Side-chain changes in a nanobody designed against FliS

The starting design was a nanobody of 126 residues, modelled against a largely helical surface of the flagellar secretion chaperone FliS from Betaproteobacteria. Every structure and binding outcome here was computed, not measured. Residues are numbered sequentially along each chain, not by an antibody scheme.

Target: MNMTAAIKAYSNVAIESKTHSSDPHKLILMLYQGALLSIASAKNQMMRNEIAAKGKSISQAIAIINEGLKASLDMKVGAPLVQNLSDLYDYMCQRLLVANMKNDTAILDEVSTLLIDLRGAWEGIRPIEARPQTNSPQQPAAKMPLVYGRM

Starting nanobody: EVQLVESGGGLVQPGGSLRLSCAASGRSIRHFYMAWYRQAPGKGRELVAGILTSRNTNYADSVKGRFTISRDNAKNTLYLQMNSLRPEDTAVYYCVAIGNLGYLLKGSGAEPIEYWGQGTLVTVSS

Predicted structure:
Amino acid sequence: MNMTAAIKAYSNVAIESKTHSSDPHKLILMLYQGALLSIASAKNQMMRNEIAAKGKSISQAIAIINEGLKASLDMKVGAPLVQNLSDLYDYMCQRLLVANMKNDTAILDEVSTLLIDLRGAWEGIRPIEARPQTNSPQQPAAKMPLVYGRM
Amino acid sequence: EVQLVESGGGLVQPGGSLRLSCAASGRSIRHFYMAWYRQAPGKGRELVAGILTSRNTNYADSVKGRFTISRDNAKNTLYLQMNSLRPEDTAVYYCVAIGNLGYLLKGSGAEPIEYWGQGTLVTVSS
């Protein structure tokens, strides 16, 4: 399987999940879940000596990380965080290539752990829905416009 | 919602060491990107070090090899170990928690949610 086919398949899922695809936060979480699932599949296929299927699953994980997660980053933001994330995604892809080459399930576990820990950052940062303003208490008279002009 | 309080600053001679701590309350830091920024007199704020929830780190070039950022999620605390201090390290050091990574995505238009501590002064004087 080539990376282009894997990306198109994953992109089609995001488009067909229309209510979720309009939420960038949910799209990123879907990509994390897809990569984790592909790595889990690769691990099972390694253990069953299914070499072709394992290679396909690892290629899919790499495509999701490189062409989904990394490609979604706006490197123009200029924050050191974005470069740190980009470098970590590159590291994961490099490790997955080594895992594929050596049939090393421990490396698959390493990358899964990194993805799980990073996914937590995306889950935990979801904005809290704003409650009605708790600022200055002029709101007890909210139905009356303040007509003092100094407003 | 997240309150951050730094401590451990002070006066130190060049070549000396300090360890800064940042105690967080209100929410757990385990899901936050955490960072140390500093502001020298008359200059803008600059990133010193950052640490992802995966514990992967990044450093400003000027502090690589001398400073170490770490987090203890169980104690809800962020640390900065500063070794081989130099006069140019003199600054107010701020602990920062960043809660909305959506602003890093292409076309998002999102704004970061940043929580800042009050800062702790580090003076390195010969």

In CDR3, binder L105 sat among target P24, I28, S72 and W122, while its neighbours L104 and K106 made backbone hydrogen bonds with target D74 and S72. CDR2 lay across the target helices bearing N84 and L118. In CDR1, H31 met target G120 and G124, and Y33 rested on target L81. Each new design was made from the best so far, called the reference, and compared with it.

The first design carried N100->I in CDR3, where the asparagine had only grazed target I125. Predicted affinity was reduced, and the reference stayed. The isoleucine could not be placed reliably, so no contacts were available to explain the loss.

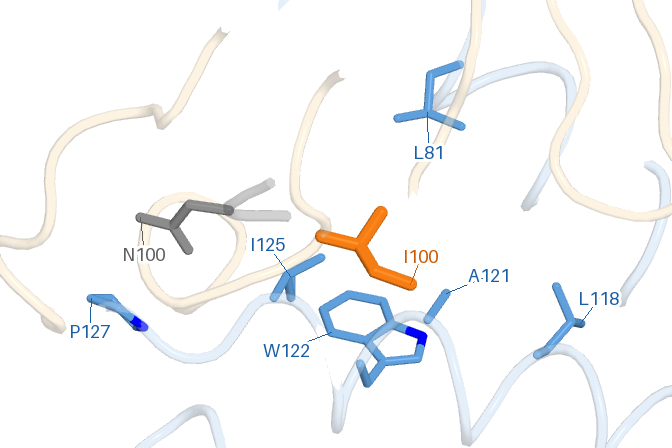
N100->I laid onto the earlier pose, with the old side chain gray, the new one orange and target residues, including I125 and P127, blue. Each close-up shows one of several predicted models, with close polar atoms joined by dashes; the text counts only contacts that most of the models share.

The mutation T53->I replaced a CDR2 threonine that hydrogen-bonded to the backbone of target D117 and touched A121. Per the model, it probably enhanced recognition, and this design became the reference. The isoleucine lay against target D117, and the pose shifted so that binder N56 hydrogen-bonded to the backbone of target N84. The threonine's hydrogen bond seemed dispensable, perhaps outweighed by nonpolar packing and the new seating.

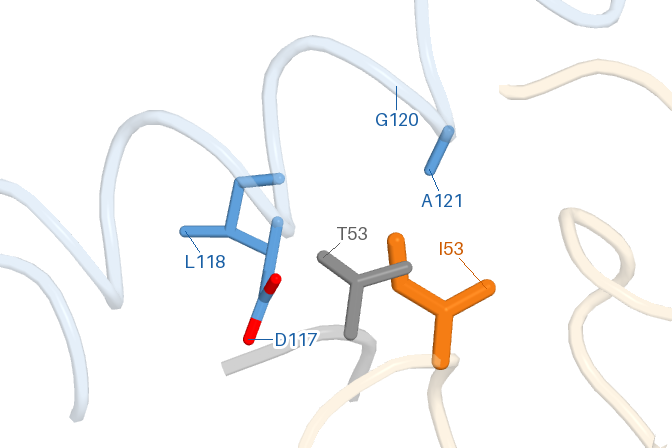
T53->I beside target D117, L118 and A121.

In CDR3, L105->I altered the leucine lodged among target P24, I28, S72 and W122. The prediction read as a probable loss in affinity, and the mutation was dropped. Isoleucine lost target S72 but kept the other partners. Branching closer to the backbone may have fitted less well in this pose.

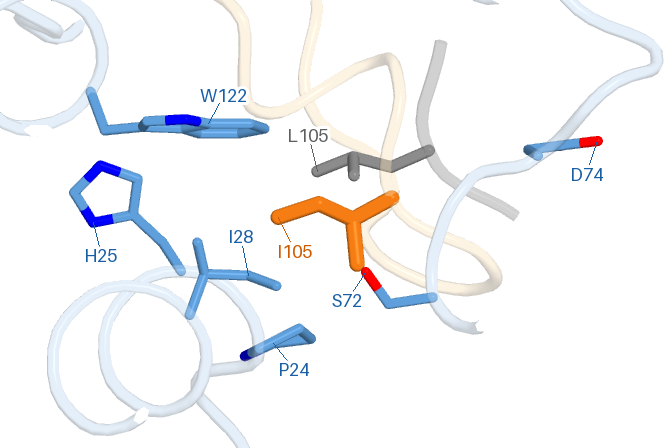
L105->I among target P24, I28, S72 and W122.

Y103->F removed the hydroxyl from a CDR3 tyrosine that lightly brushed target V77, G78 and L81. With this swap the nanobody was expected to bind much like the reference, which was retained. Phenylalanine still brushed target V77 and G78, suggesting that the hydroxyl contributed little.

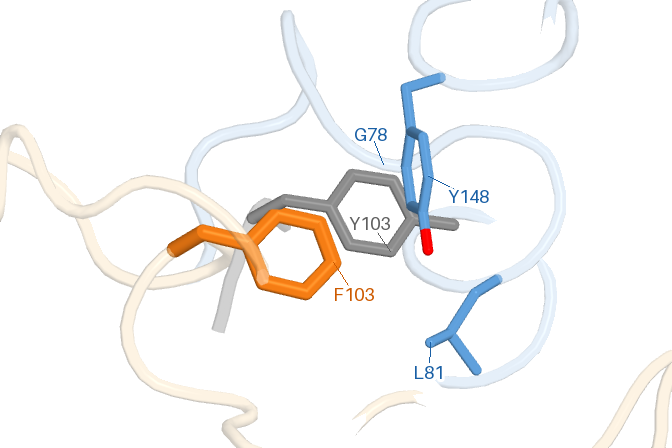
Y103->F with target G78, L81 and Y148.

L104->W enlarged a CDR3 residue that paired its backbone with target D74 and nestled against G78, L81 and V82. Predicted affinity was sharply reduced, and leucine stayed. No dependable placement emerged for the tryptophan, so it is only a guess that its double ring was too bulky for the site.

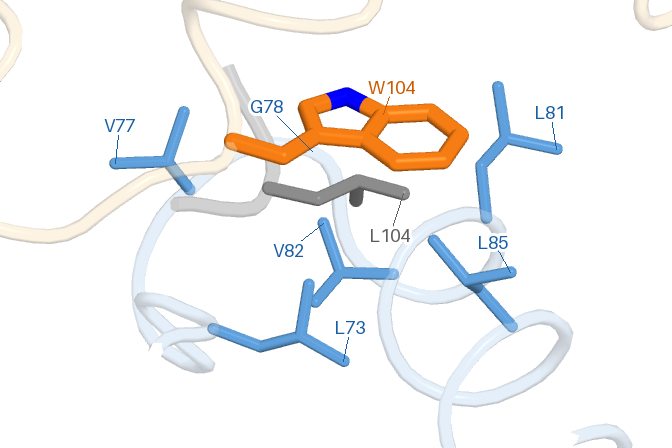
L104->W near target G78, L81 and V82.

In CDR2, N56->L replaced an asparagine that hydrogen-bonded to the backbone of target N84 and leaned on N84 and L88. The model indicated that recognition was probably enhanced, and this design, which also carried I53, became the reference. Leucine gave up the hydrogen bond but touched target L85 as well as N84 and L88. A nonpolar side chain plausibly suited this leucine-rich helix face better than an amide did.

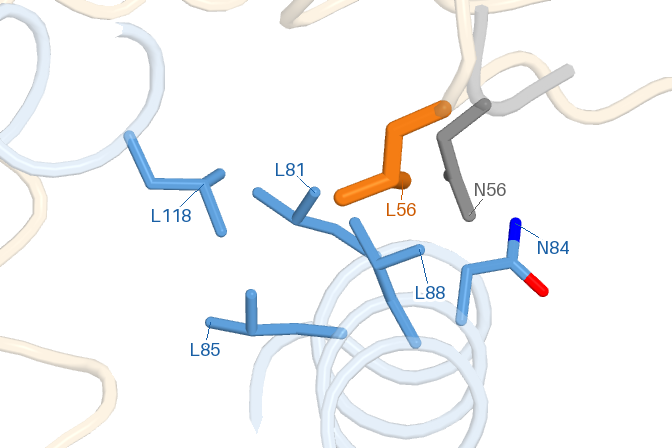
N56->L against target N84, L85 and L88.

The next design combined S54->E in CDR2 with G102->V in CDR3. The serine had no persistent partner in the reference, and the glycine only skimmed target W122. The prediction pointed to a probable large gain in affinity, and both mutations entered the reference. V102 now met target H25 and binder Y103 settled against target V77, while E54 found no lasting contact. Valine may have added packing and restrained the loop, but neither mutation was tried alone, so the credit could not be assigned.

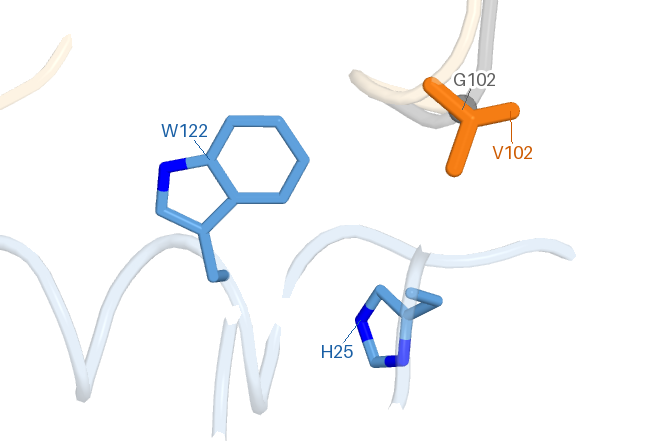
G102->V near target H25 and W122, with the old binder laid onto the new pose.

Y33->F took the hydroxyl off the CDR1 tyrosine resting on target L81. The nanobody ended up a far weaker predicted binder, and tyrosine was kept. Although the pose shifted, phenylalanine still touched target L81, so the contacts did not explain the loss. A chemically conservative mutation need not have a small effect.

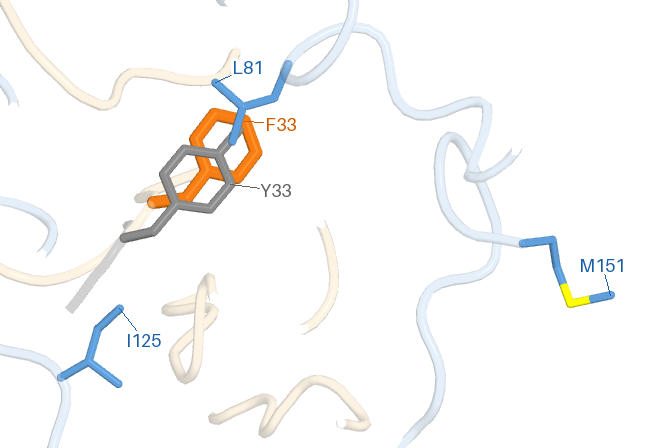
Y33->F with target L81, I125 and M151.

Y103->F and L105->I were then tried together, at binder positions that touched target V77 and the P24, I28, S72 and W122 cluster, respectively. Predicted affinity was essentially unchanged, and the reference stood. F103 stayed on target V77, while I105 exchanged target P24 for Y10 and this time kept S72. The cost of isoleucine thus seemed to depend on the surrounding sequence and pose.

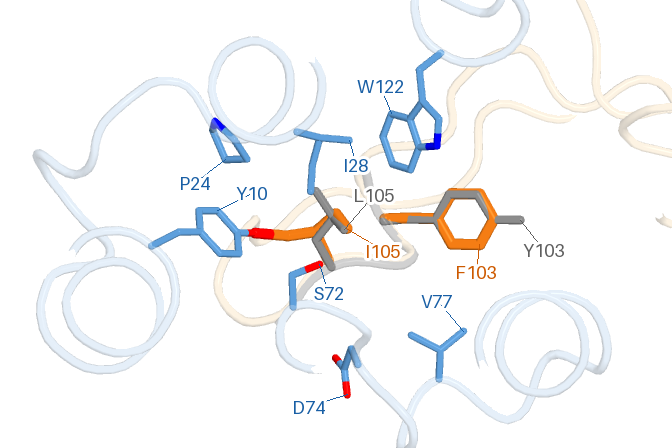
Y103->F and L105->I with target Y10, P24, S72, V77 and W122.

G107->N added a side chain at a CDR3 position with no consistent target contact. Per the model, it probably impaired recognition, and glycine remained. Asparagine found no stable partner either, and in the shifted pose binder Y103 lost its packing against target V77. Glycine adopts backbone angles that are costly for most residues, and the loop may have relied on that freedom.

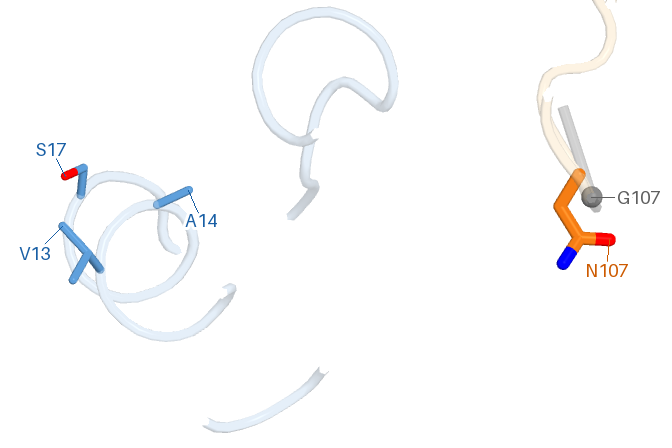
G107->N with target V13, A14 and S17.

Another design paired F32->L in CDR1 with E114->L in CDR3. The phenylalanine had just reached target I125, and the glutamate had no regular partner. The computed result was probably a large loss in affinity, and neither mutation was kept. L32 merely grazed target G124, the new CDR3 leucine made no lasting contact, and binder H31 moved its packing from target G124 to G120 and A121. Either mutation might have disturbed how the loops were supported.

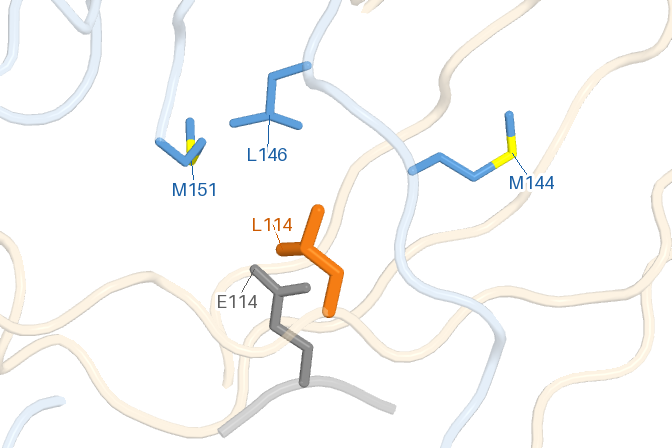
Binder E114->L with target M144, L146 and M151.

L104->H came together with L105->I. Binder L104 had touched target L81 and bonded to the D74 backbone, while L105 sat among target P24, I28, S72 and W122. With both swapped in, the nanobody was predicted to bind more weakly, and the reference held. Histidine kept the backbone bond and touched target L81 and V82, and isoleucine gained target Y10 but lost P24 and S72. A polar ring on a nonpolar patch, the altered fit at 105, or both could have been responsible.

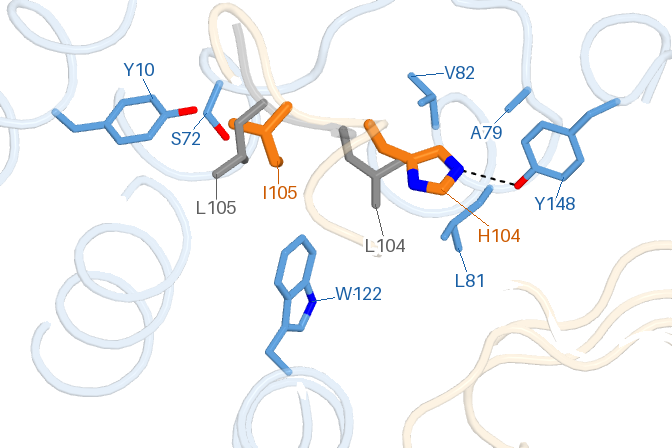
L104->H and L105->I with target Y10, S72, L81, V82 and W122.

L56->F put an aromatic ring where the CDR2 leucine spanned target N84, L85 and L88. Modelled affinity was greatly reduced, and leucine was retained. Phenylalanine held only target L88. Taken with the earlier asparagine, this suggested that the site favored a nonpolar side chain of leucine's size and shape, and that hydrophobicity alone was not enough.

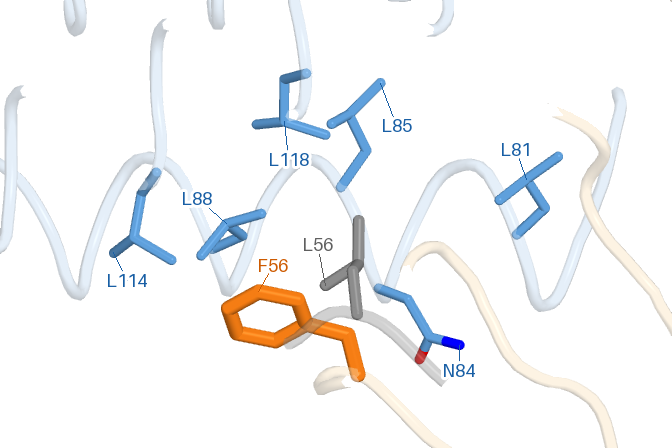
L56->F beside target N84, L85 and L88.

In CDR1, H31->F replaced a histidine that lay against target G124 and hydrogen-bonded to its backbone. According to the model, recognition was probably severely impaired, and histidine stayed. Phenylalanine still touched target G124, but the hydrogen bond was gone. Its ring has no polar atom to offer an exposed backbone group, which likely contributed to the loss.

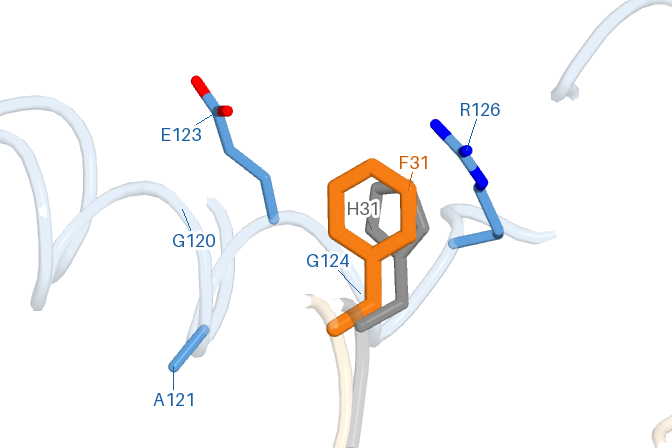
H31->F near target G120 and G124, with the old binder laid onto the new pose.

Y103->F was tried alone on the current reference, where the tyrosine rested on target V77. The prediction showed probably no real difference, and the reference was unchanged. Phenylalanine made the same contact, again suggesting that the ring was sufficient.

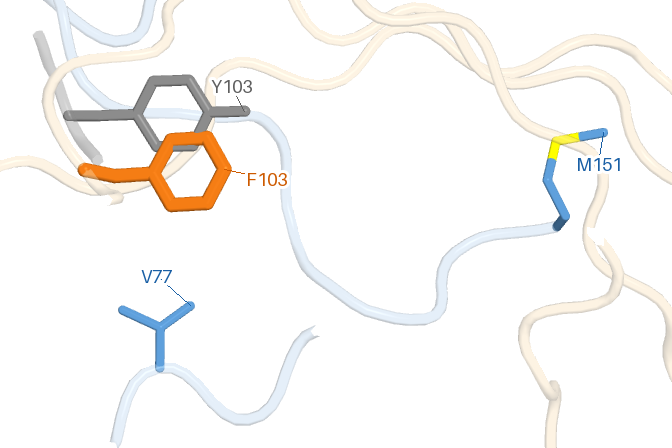
Y103->F with target V77 and M151.

P112->W replaced a CDR3 proline that had no sustained contact with FliS. The swap left a much weaker binder in the prediction and was discarded. Tryptophan reached target M144 and P145 near the C-terminus, but binder L47 and N58 both lost target P80. Removing the rigid proline or adding bulk may have unsettled the main interface by more than the new contacts repaid.

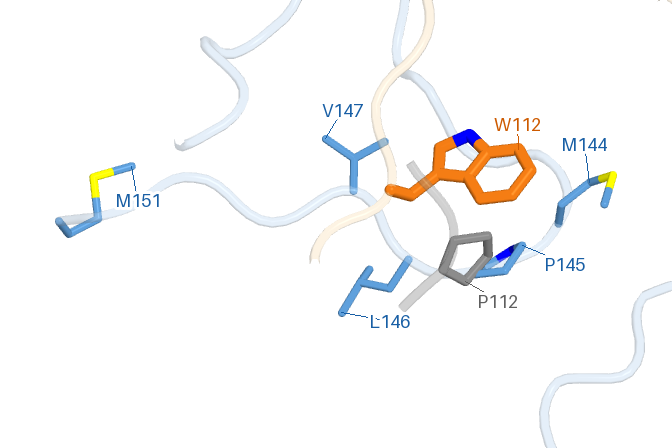
P112->W beside target M144, P145 and L146.

In CDR2, I53->Y was combined with T57->H. The isoleucine had lain against target D117 and L118, and the threonine had scarcely reached target N84. Predicted affinity fell steeply, and neither mutation was adopted. Tyrosine kept those partners, added target A121 and hydrogen-bonded to the backbones of D117 and A121, while histidine stayed marginal. Binder Y103 lost target V77 as the pose moved. The richer local contacts did not explain the loss, and neither mutation could be blamed alone.

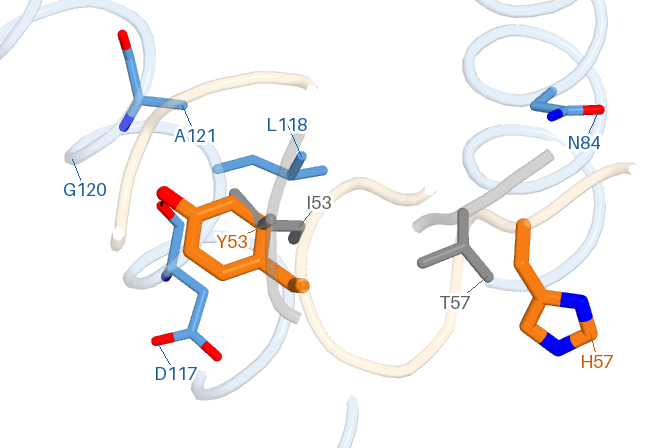
I53->Y and T57->H with target N84, D117, L118 and A121.

The best design overall carried T53->I, S54->E, N56->L and G102->V. It was predicted to bind far better than the start, and its interface was modelled with confidence.

Final nanobody: EVQLVESGGGLVQPGGSLRLSCAASGRSIRHFYMAWYRQAPGKGRELVAGILIERLTNYADSVKGRFTISRDNAKNTLYLQMNSLRPEDTAVYYCVAIGNLVYLLKGSGAEPIEYWGQGTLVTVSS

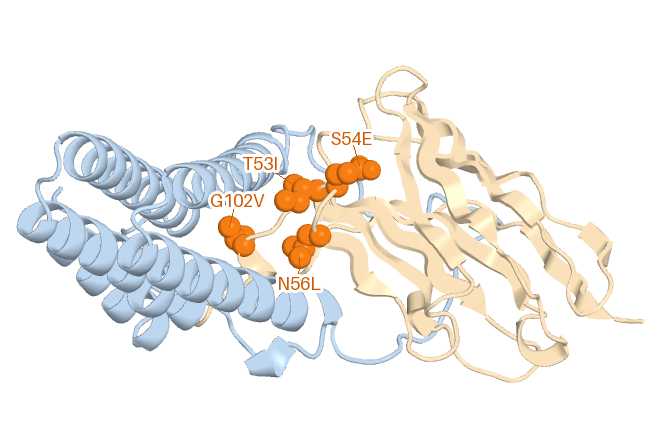
The final complex, with the target pale blue, the binder pale orange and the side chains that differ from the start as orange spheres.

Against FliS, the predictions favored a nonpolar CDR3 segment anchored by backbone hydrogen bonds from binder L104 and K106 to target D74 and S72. They favored leucine at 104 against target L81, and leucine was the safer choice at 105 among target P24, I28, S72 and W122. Either tyrosine or phenylalanine served at binder 103. In CDR2 they favored medium-sized aliphatic side chains, with I53 on target D117 and L118 and L56 on target N84, L85 and L88. Binder E54 and V102 were favored as a pair. In CDR1 they favored tyrosine at 33 and a histidine at 31 able to hydrogen-bond to the target backbone.

The predictions argued against phenylalanine at binder 31, 33 or 56, tryptophan at 104 or 112, isoleucine at 100 and asparagine at 107. They also disfavored the pairs F32->L with E114->L, L104->H with L105->I, and I53->Y with T57->H. Positions with little target contact were not automatically free to change, and added contacts did not by themselves mean stronger predicted binding.